# Designing a nanobody against V-type ATP synthase subunit F

The target is V-type ATP synthase subunit F from Thermocladium.

Target sequence: MRVVTIGDDRTVTALKLLGIEGYAVKSPGDAVKLINSFLEDPDVAGIFISSSIMDGIRDYVDKVKERRRTPMLMEFPSLEGAEYKPIDYLKTLRSALGM

Starting nanobody, numbered sequentially along the chain: EVQLQASGGGLVQAGGSLRLSCAASGRTSDIFVTAWFRQAPGKEREFVTAIYLMIKYTSYTDSVKGRFTISRDNAKNTVYLEMNSLKPEDTAVYYCATTEEPSVDPPDIAGLYNYWGQGTQVTVSS

Predicted complex (target, then binder):
């Protein structure tokens, strides 16, 4: 059972420094394709989607949540445009993910 | 079981404008993509534009970019195609099509679409 993250390039790069499985996407269409593949993966228990990506796919994610209880789909704040040092951002994210 | 009604076609002079409508009825809450295709006499059906109804994404074929705008009115379950600066080569029967499949990639392949409307004729004279 594992958790995966989807986000913009900057956010995912920072997450990878912590060993968190992350996937950078550039478009809402690419995000949807990736989520669909994870929905079919029984090993994936959670999909965390950065706010930068979620803003473009929210209705799709809401529709998925209506149809299924697993995997868990959660939004987390993106690093994009933030003034944070990456380490300060990752401390916040670890608390939100229960790590 | 989605039914589509395309309308708004007609005869216009080059440089003119038209607005096409694609009204959806039936089980419309699951429509993921609505697209416009067109077919000129003696040619293969070609992709024009698509709007994704559950994500923030639209796509246009290069030849219409900047001249055509796709939009939607969710309250009316209707997608519009605003066509400006029309050219004789835009003459075709225009079809709207939808799919419920969320993994459309890219949106320009006709086989990805489950439901098709009747066409509406657009004729652009010089």
């Amino acid at each position: 059972m594992r958790v995966v993250t989807i986000g913009d390039d900057r956010t995912v790069t920072a997450l990878k420094l912590l060993g968190i499985e992350g996937y950078a996407v550039k478009s809402p269409g690419d995000a949807v394709k990736l989520i669909n593949s994870f929905l079919e993966d029984p090993d994936v228990a959670g999909i965390f989607i950065s706010s930068s990506i979620m803003d473009g796919i929210r209705d799709y994610v809401d529709k998925v949540k209506e149809r299924r209880r697993t995997p868990m789909l959660m939004e987390f704040p993106s690093l994009e445009g933030a003034e944070y040092k990456p380490i300060d951002y990752l401390k916040t994210l670890r608390s939100a993910l229960g790590m | 079981e989605v039914q589509l009604q395309a309308s708004g076609g007609g005869l216009v002079q080059a440089g003119g404008s038209l607005r096409l409508s694609c009204a959806a009825s039936g089980r419309t809450s699951d429509i993921f993509v609505t697209a416009w295709f067109r077919q000129a006499p003696g040619k293969e059906r070609e992709f024009v534009t698509a709007i994704y109804l559950m994500i923030k994404y639209t796509s246009y074929t290069d030849s219409v970019k900047g001249r055509f705008t796709i939009s939607r009115d969710n309250a009316k379950n209707t997608v519009y195609l605003e066509m400006n600066s029309l050219k004789p080569e835009d003459t075709a029967v225009y079809y709207c099509a939808t799919t419920e499949e969320p993994s459309v990639d890219p949106p320009d392949i006709a086989g990805l679409y489950n439901y098709w409307g009747q066409g509406t004729q657009v004729t652009v004279s010089s």

Every structure and binding effect described here comes from computation, and none has been measured.

## The binder's CDR loops

Problem: The template, meaning the best design so far, is initially the starting nanobody. What does p.Ile55Trp in its CDR2 do?

Solution: Predicted binding is weaker. A branched aliphatic side chain becomes a much larger aromatic one, but neither design can be placed reliably on the target, so no contact explains the loss.

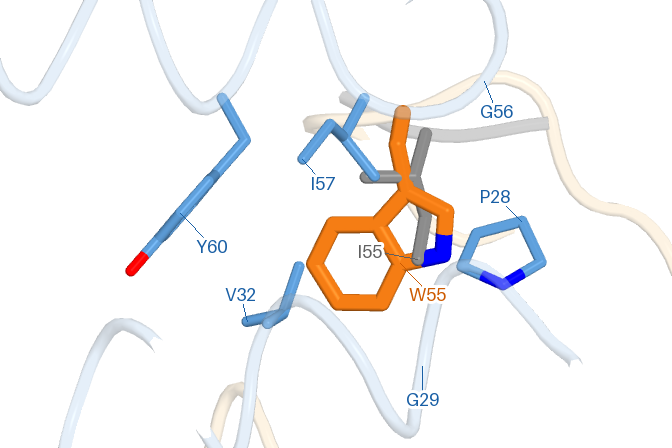
Replacement p.Ile55Trp, with the old side chain in gray, the new one in orange, and target residues including Pro28, Val32, Ile57 and Tyr60 in blue. These views use one predicted model apiece and draw its polar contacts as dashes; the discussion ignores those that don't recur across predictions.

Problem: How does p.Asp30Glu/p.Leu53Arg/p.Lys56Gln, spanning CDR1 and CDR2, fare?

Solution: This candidate has weaker predicted binding. It lengthens an acid, adds a positive charge at 53 and removes one at 56. Without a dependable model of the complex, the cause stays unknown.

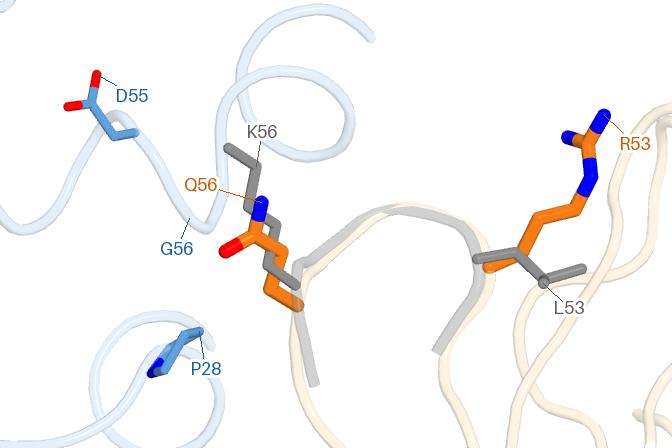
Replacements p.Leu53Arg/p.Lys56Gln with target Pro28, Asp55 and Gly56.

Problem: What follows from p.Ser29Ile/p.Ile55Glu/p.Pro102Glu, one replacement in each CDR?

Solution: Binding is predicted to weaken. CDR1 gains a hydrophobic side chain and the other loops each gain an acid. The binding geometry remains uncertain, and no single replacement can be blamed.

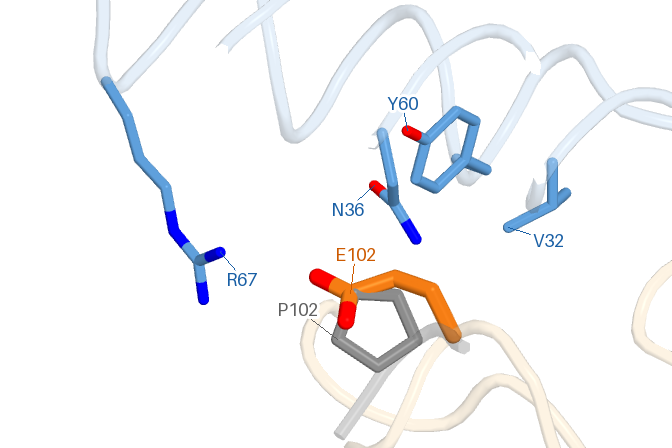
Replacement p.Pro102Glu with target Val32, Asn36, Tyr60 and Arg67.

Problem: What is the effect of p.Ile55Tyr in CDR2?

Solution: Predicted binding is weaker, with no trustworthy contacts to inspect. Both tyrosine and tryptophan trail isoleucine, which suggests that large rings suit binder position 55 poorly.

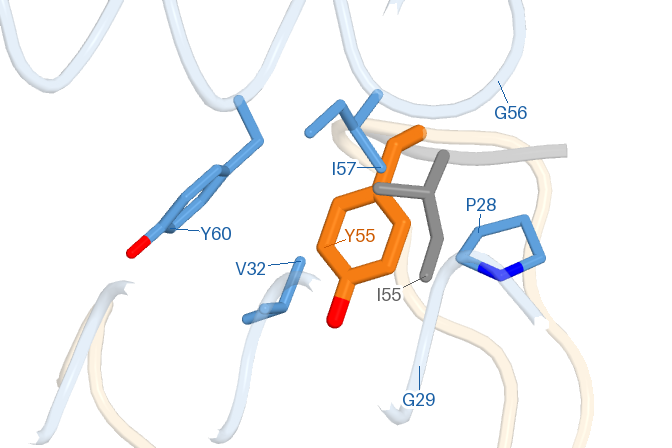
Replacement p.Ile55Tyr with target Pro28, Val32, Ile57 and Tyr60.

Problem: How does p.Phe32Tyr/p.Pro102Arg/p.Ser103Glu, in CDR1 and CDR3, compare with the template?

Solution: The computed binding is weaker. The CDR1 ring gains a hydroxyl and CDR3 gains adjacent opposite charges, but the nanobody still has no settled position from which to read a cause.

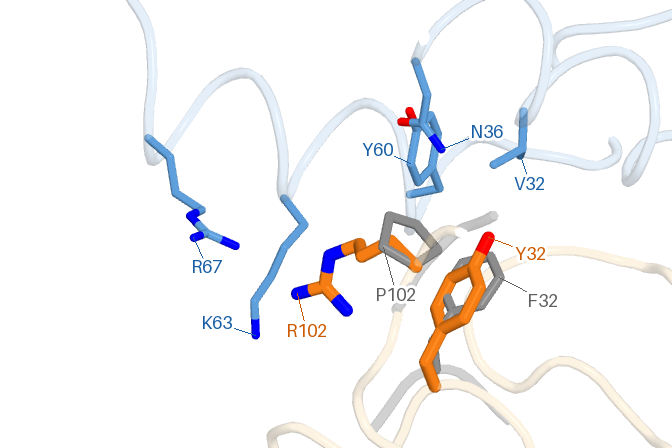
Replacements p.Phe32Tyr/p.Pro102Arg with target Val32, Asn36, Tyr60, Lys63 and Arg67.

Problem: What happens with p.Ser29Val/p.Phe32Leu, both in CDR1?

Solution: The pair weakens predicted binding, so the starting nanobody remains the template. Aliphatic side chains replace a small polar residue and an aromatic one, and the complex is too uncertain to show which matters.

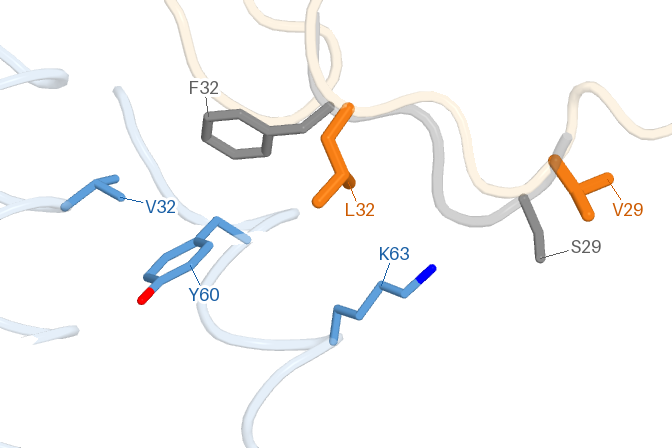
Replacements p.Ser29Val/p.Phe32Leu with target Val32, Tyr60 and Lys63.

Problem: What does p.Ser29Arg/p.Pro102Phe/p.Tyr113Glu, in CDR1 and CDR3, do?

Solution: Predicted binding is far stronger, and this candidate becomes the template. A well-defined complex appears where there was none. Binder Phe102 lies against target Tyr60, Lys63, Val64 and Arg67, and its backbone hydrogen-bonds to target Asn36. A phenyl ring suits this helical patch, since even lysine and arginine offer long nonpolar stems.

Binder Arg29 sits near the like charge of target Lys63, and binder Glu113 has no consistent partner. Phe102 has the most favorable-looking contacts, but the three replacements arrive together and the gain belongs to the set.

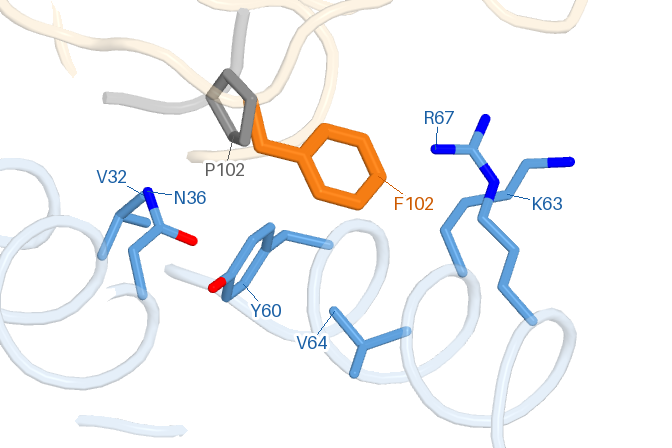
Replacement p.Pro102Phe with target Asn36, Tyr60, Lys63, Val64 and Arg67.

## CDR2 and the surface around target Pro28

Problem: How does the new template respond to p.Tyr57Arg in CDR2?

Solution: Its predicted binding becomes far weaker. Binder Tyr57 rests on target Ser27, Pro28 and Gly29, where a loop enters a helix, whereas the arginine candidate has no reliable placement. These small residues probably offer a better seat to a flat ring than to a flexible, charged chain.

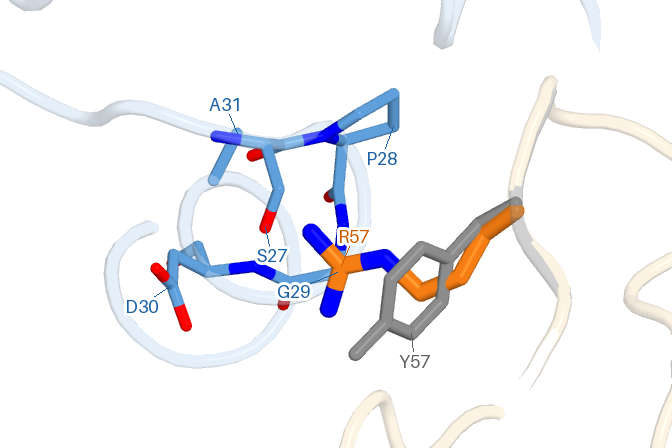
Replacement p.Tyr57Arg, laid onto the template's pose, with target Ser27, Pro28 and Gly29.

Problem: What comes of p.Ile55Val, which shortens a CDR2 side chain by one carbon?

Solution: Far weaker binding is predicted. Binder Ile55 nestles among target Pro28, Val32, Ile57 and Tyr60, and with valine the complex is no longer well defined. Given the earlier results for tryptophan and tyrosine, this hydrophobic site seems to demand a close match in size and shape.

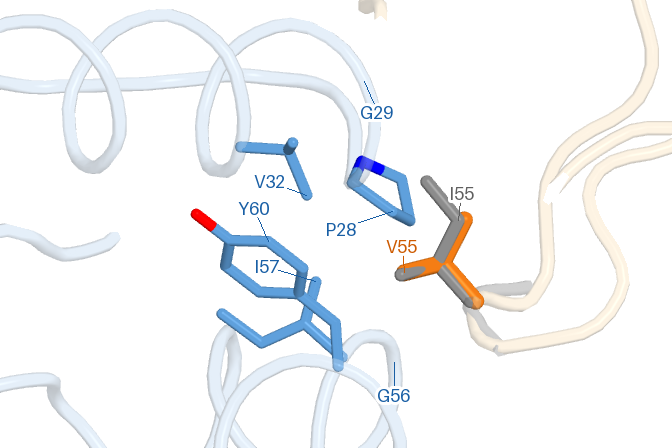
Replacement p.Ile55Val with target Pro28, Val32, Ile57 and Tyr60.

## CDR3 and the target's helices

Problem: What does p.Pro102Phe give way to under p.Phe102Gly in CDR3, stronger or weaker predicted binding?

Solution: Predicted binding is far weaker. Glycine removes the ring that covers target Tyr60, Lys63, Val64 and Arg67, and no dependable arrangement remains. Glycine could in principle keep the backbone hydrogen bond to target Asn36, so the loss probably reflects missing packing, a floppier loop, or both.

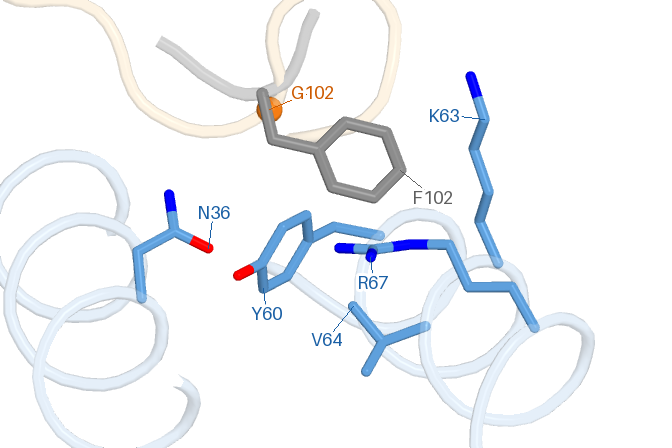
Replacement p.Phe102Gly with target Asn36, Tyr60, Lys63, Val64 and Arg67.

Problem: How does p.Ile55Val/p.Phe102Trp, in CDR2 and CDR3, fare?

Solution: The modelled binding is far weaker. Both original side chains lean on target Tyr60 and their own nonpolar patches, while the candidate cannot be positioned with confidence. Because p.Ile55Val alone already causes a large loss, this says little about tryptophan at 102.

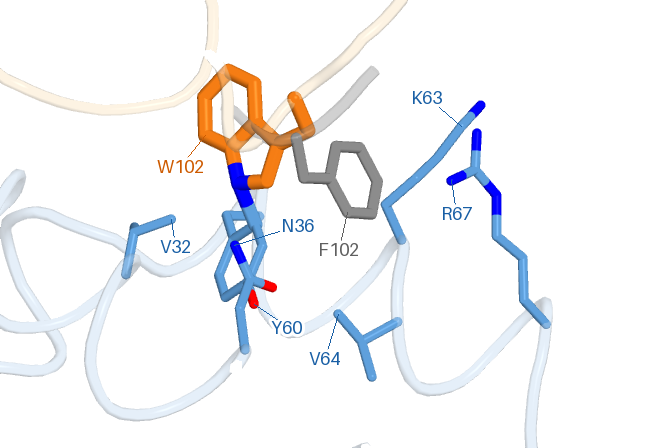
Replacement p.Phe102Trp with target Val32, Asn36, Tyr60, Lys63, Val64 and Arg67.

Problem: What is the effect of p.Glu100Asp, which shortens a CDR3 acid?

Solution: Binding is expected to be far weaker. Binder Glu100 only grazes target Arg67, yet with aspartate the defined complex disappears. So slight a contact does not explain so large a loss, though the shorter acid might alter the shape of the loop carrying Phe102.

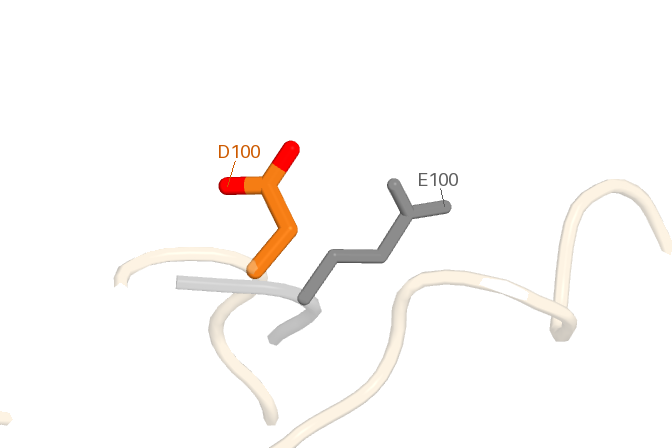
Replacement p.Glu100Asp, with no target residue near enough to draw.

Problem: What happens with p.Thr99Ser/p.Gly111Lys, both in CDR3?

Solution: Predicted binding is stronger, and both replacements join the template. Position 99 loses a methyl group and position 111 gains a long, positive side chain. Neither engages the target consistently, before or after. An indirect effect on the loop is possible, but the contacts offer no explanation and neither replacement is tested alone.

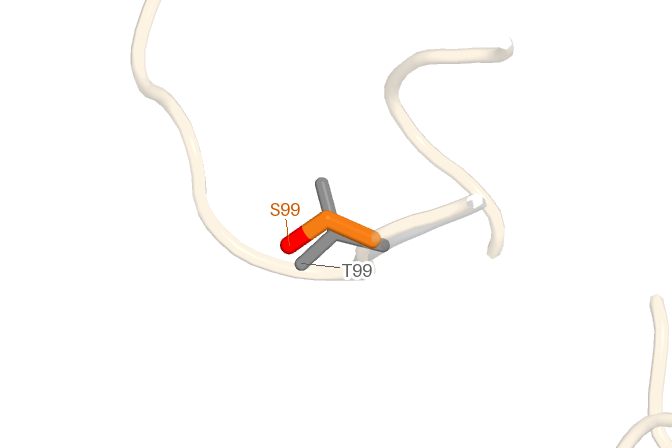
Replacement p.Thr99Ser, with no target residue close enough to show.

## CDR1 and CDR2 across the helical face

Problem: How does p.Arg29Asp/p.Tyr57Trp, in CDR1 and CDR2, compare with this template?

Solution: Predicted binding is essentially unchanged, and the template is kept. Binder position 29 has no lasting target contact with either charge. Binder Trp57 still covers target Pro28 and Gly29, although it lacks tyrosine's contact with target Ser27. Another aromatic ring therefore seems tolerable at 57, unless the two replacements offset each other.

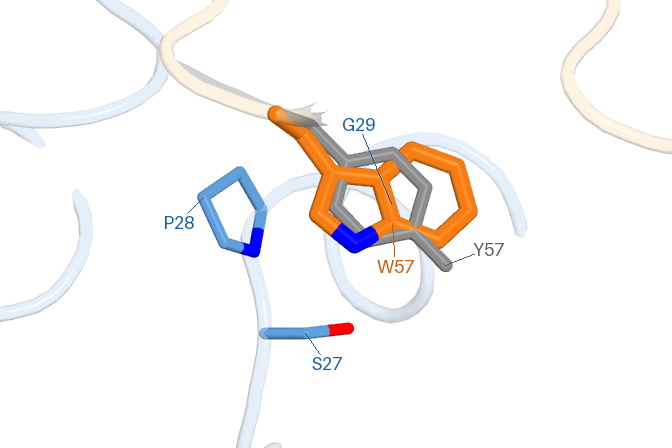
Replacement p.Tyr57Trp with target Ser27, Pro28 and Gly29.

Problem: What follows from p.Ile55Val/p.Tyr57Asp/p.Phe102Gly, across CDR2 and CDR3?

Solution: The prediction is far weaker binding, without a credible complex. The candidate trims binder Ile55 in its hydrophobic site, removes the ring over target Ser27, Pro28 and Gly29, and removes the ring against target Tyr60, Lys63 and Val64. The valine and glycine replacements each caused large losses in the previous template, so the share due to Asp57 is unknown.

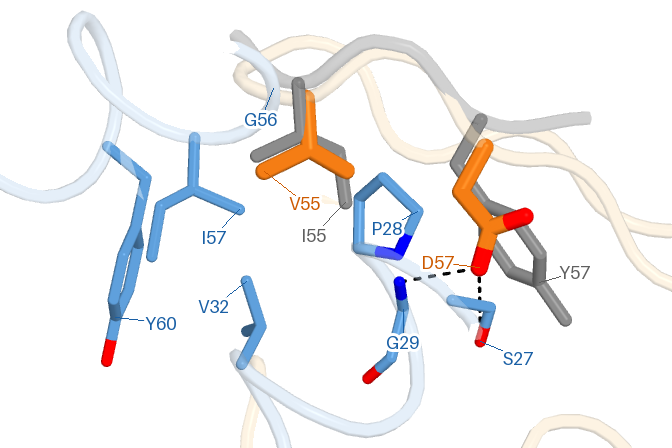
Replacements p.Ile55Val/p.Tyr57Asp with target Ser27, Pro28, Gly29, Val32, Ile57 and Tyr60.

Problem: What does p.Arg29Tyr/p.Met54Ile/p.Lys56Thr, in CDR1 and CDR2, do?

Solution: It makes predicted binding far weaker and leaves the nanobody's placement uncertain. In the template, binder Arg29 has no regular partner. Binder Met54 lies along target Asp59, Tyr60 and Lys63 and shares a backbone-to-backbone hydrogen bond with that tyrosine. Binder Lys56 forms a salt bridge with target Asp55, and meets target Gly56 through both packing and a hydrogen bond between backbones.

Threonine cannot keep the salt bridge, and two shorter, beta-branched side chains may disturb this close backbone approach. The individual effects remain unresolved.

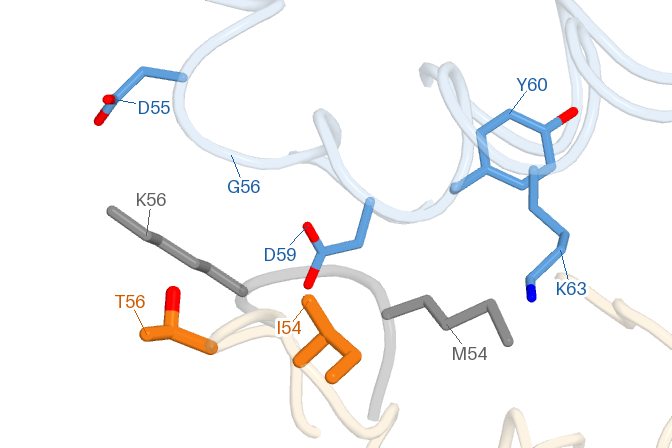
Replacements p.Met54Ile/p.Lys56Thr, laid onto the template's pose, with target Asp55, Gly56, Asp59, Tyr60 and Lys63.

Problem: How does p.Asp30Asn/p.Ile55Tyr, in CDR1 and CDR2, fare?

Solution: Predicted binding is far weaker, and the complex loses definition. Binder Asp30 forms a salt bridge with target Lys63, which neutral asparagine cannot reproduce. Tyrosine may also crowd the space that binder Ile55 fills among target Pro28, Val32, Ile57 and Tyr60. Since p.Ile55Tyr alone was unfavorable in the starting nanobody, the loss cannot be assigned to the salt bridge.

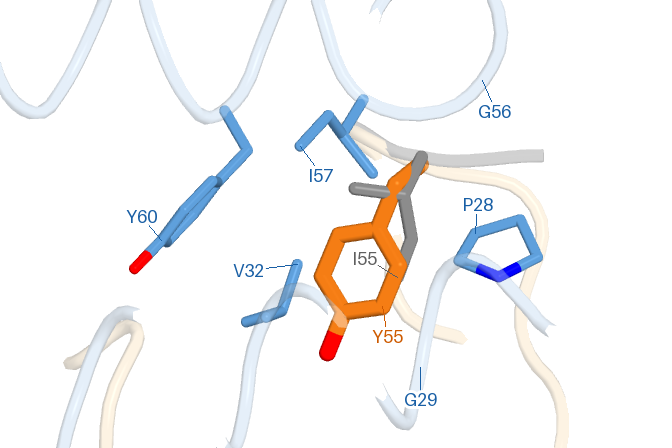
Replacement p.Ile55Tyr with target Pro28, Val32, Ile57 and Tyr60.

Problem: What is the effect of p.Val33Ala in CDR1?

Solution: Binding is predicted to be stronger, and the replacement is carried forward. Neither valine nor alanine makes a persistent target contact, so the gain has no direct explanation. The smaller side chain may help the loops settle, perhaps including neighboring binder Phe32, which rests on target Tyr60.

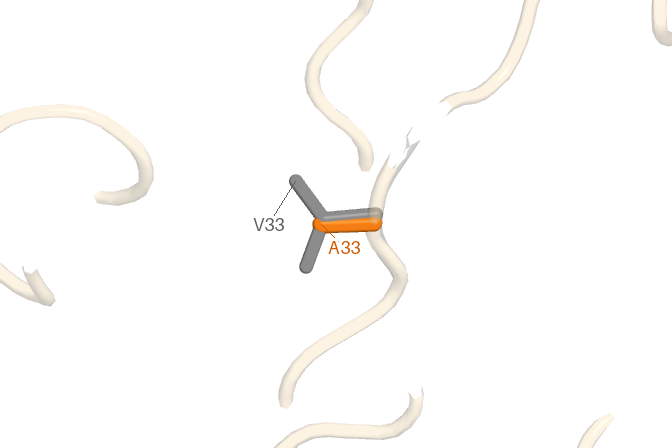
Replacement p.Val33Ala, with no target residue within drawing range.

## The whole interface

The best design overall carries p.Ser29Arg/p.Val33Ala/p.Thr99Ser/p.Pro102Phe/p.Gly111Lys/p.Tyr113Glu. Its predicted binding is far stronger than that of the starting nanobody, and its interface is modelled with confidence.

Final sequence: EVQLQASGGGLVQAGGSLRLSCAASGRTRDIFATAWFRQAPGKEREFVTAIYLMIKYTSYTDSVKGRFTISRDNAKNTVYLEMNSLKPEDTAVYYCATSEEFSVDPPDIAKLENYWGQGTQVTVSS

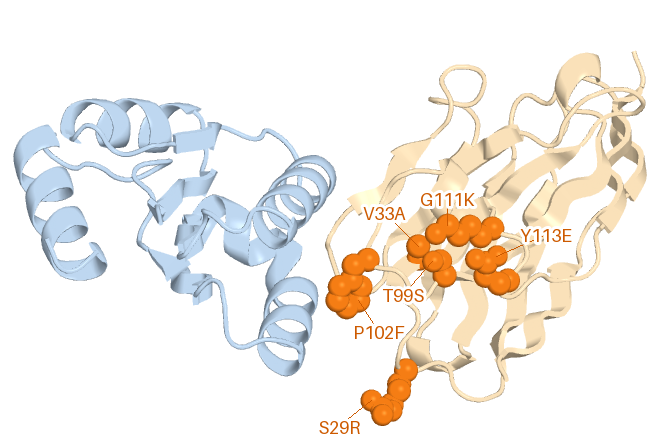
The final complex, with the target in pale blue, the binder in pale orange and side chains that differ from the start as orange spheres.

The predictions favor a binder that gathers nonpolar side chains around target Tyr60, here Phe32, Met54, Ile55 and Phe102. The clearest evidence supports isoleucine at binder position 55, phenylalanine at 102 and an aromatic ring at 57 over target Pro28 and Gly29. Binder Val104 extends the packing to target Gly29, Val32 and Lys33, although no candidate tests it.

Polar contacts complete the modelled interface. The backbones of binder Met54 and Lys56 hydrogen-bond to the target's backbone, while binder Asp30 and Asp105 pair with target Lys63 and Lys33, respectively. The salt bridge from binder Lys56 to target Asp55 is absent from the final model, and binder Arg29 lies near the like charge of target Lys63, so neither positive charge is an established requirement.

Away from the main contacts, the predictions favor Ala33, Glu100 and the pair Ser99 and Lys111 in the binder. They argue against shrinking or enlarging Ile55, trading the ring at 57 for arginine or the ring at 102 for glycine, and shortening Glu100.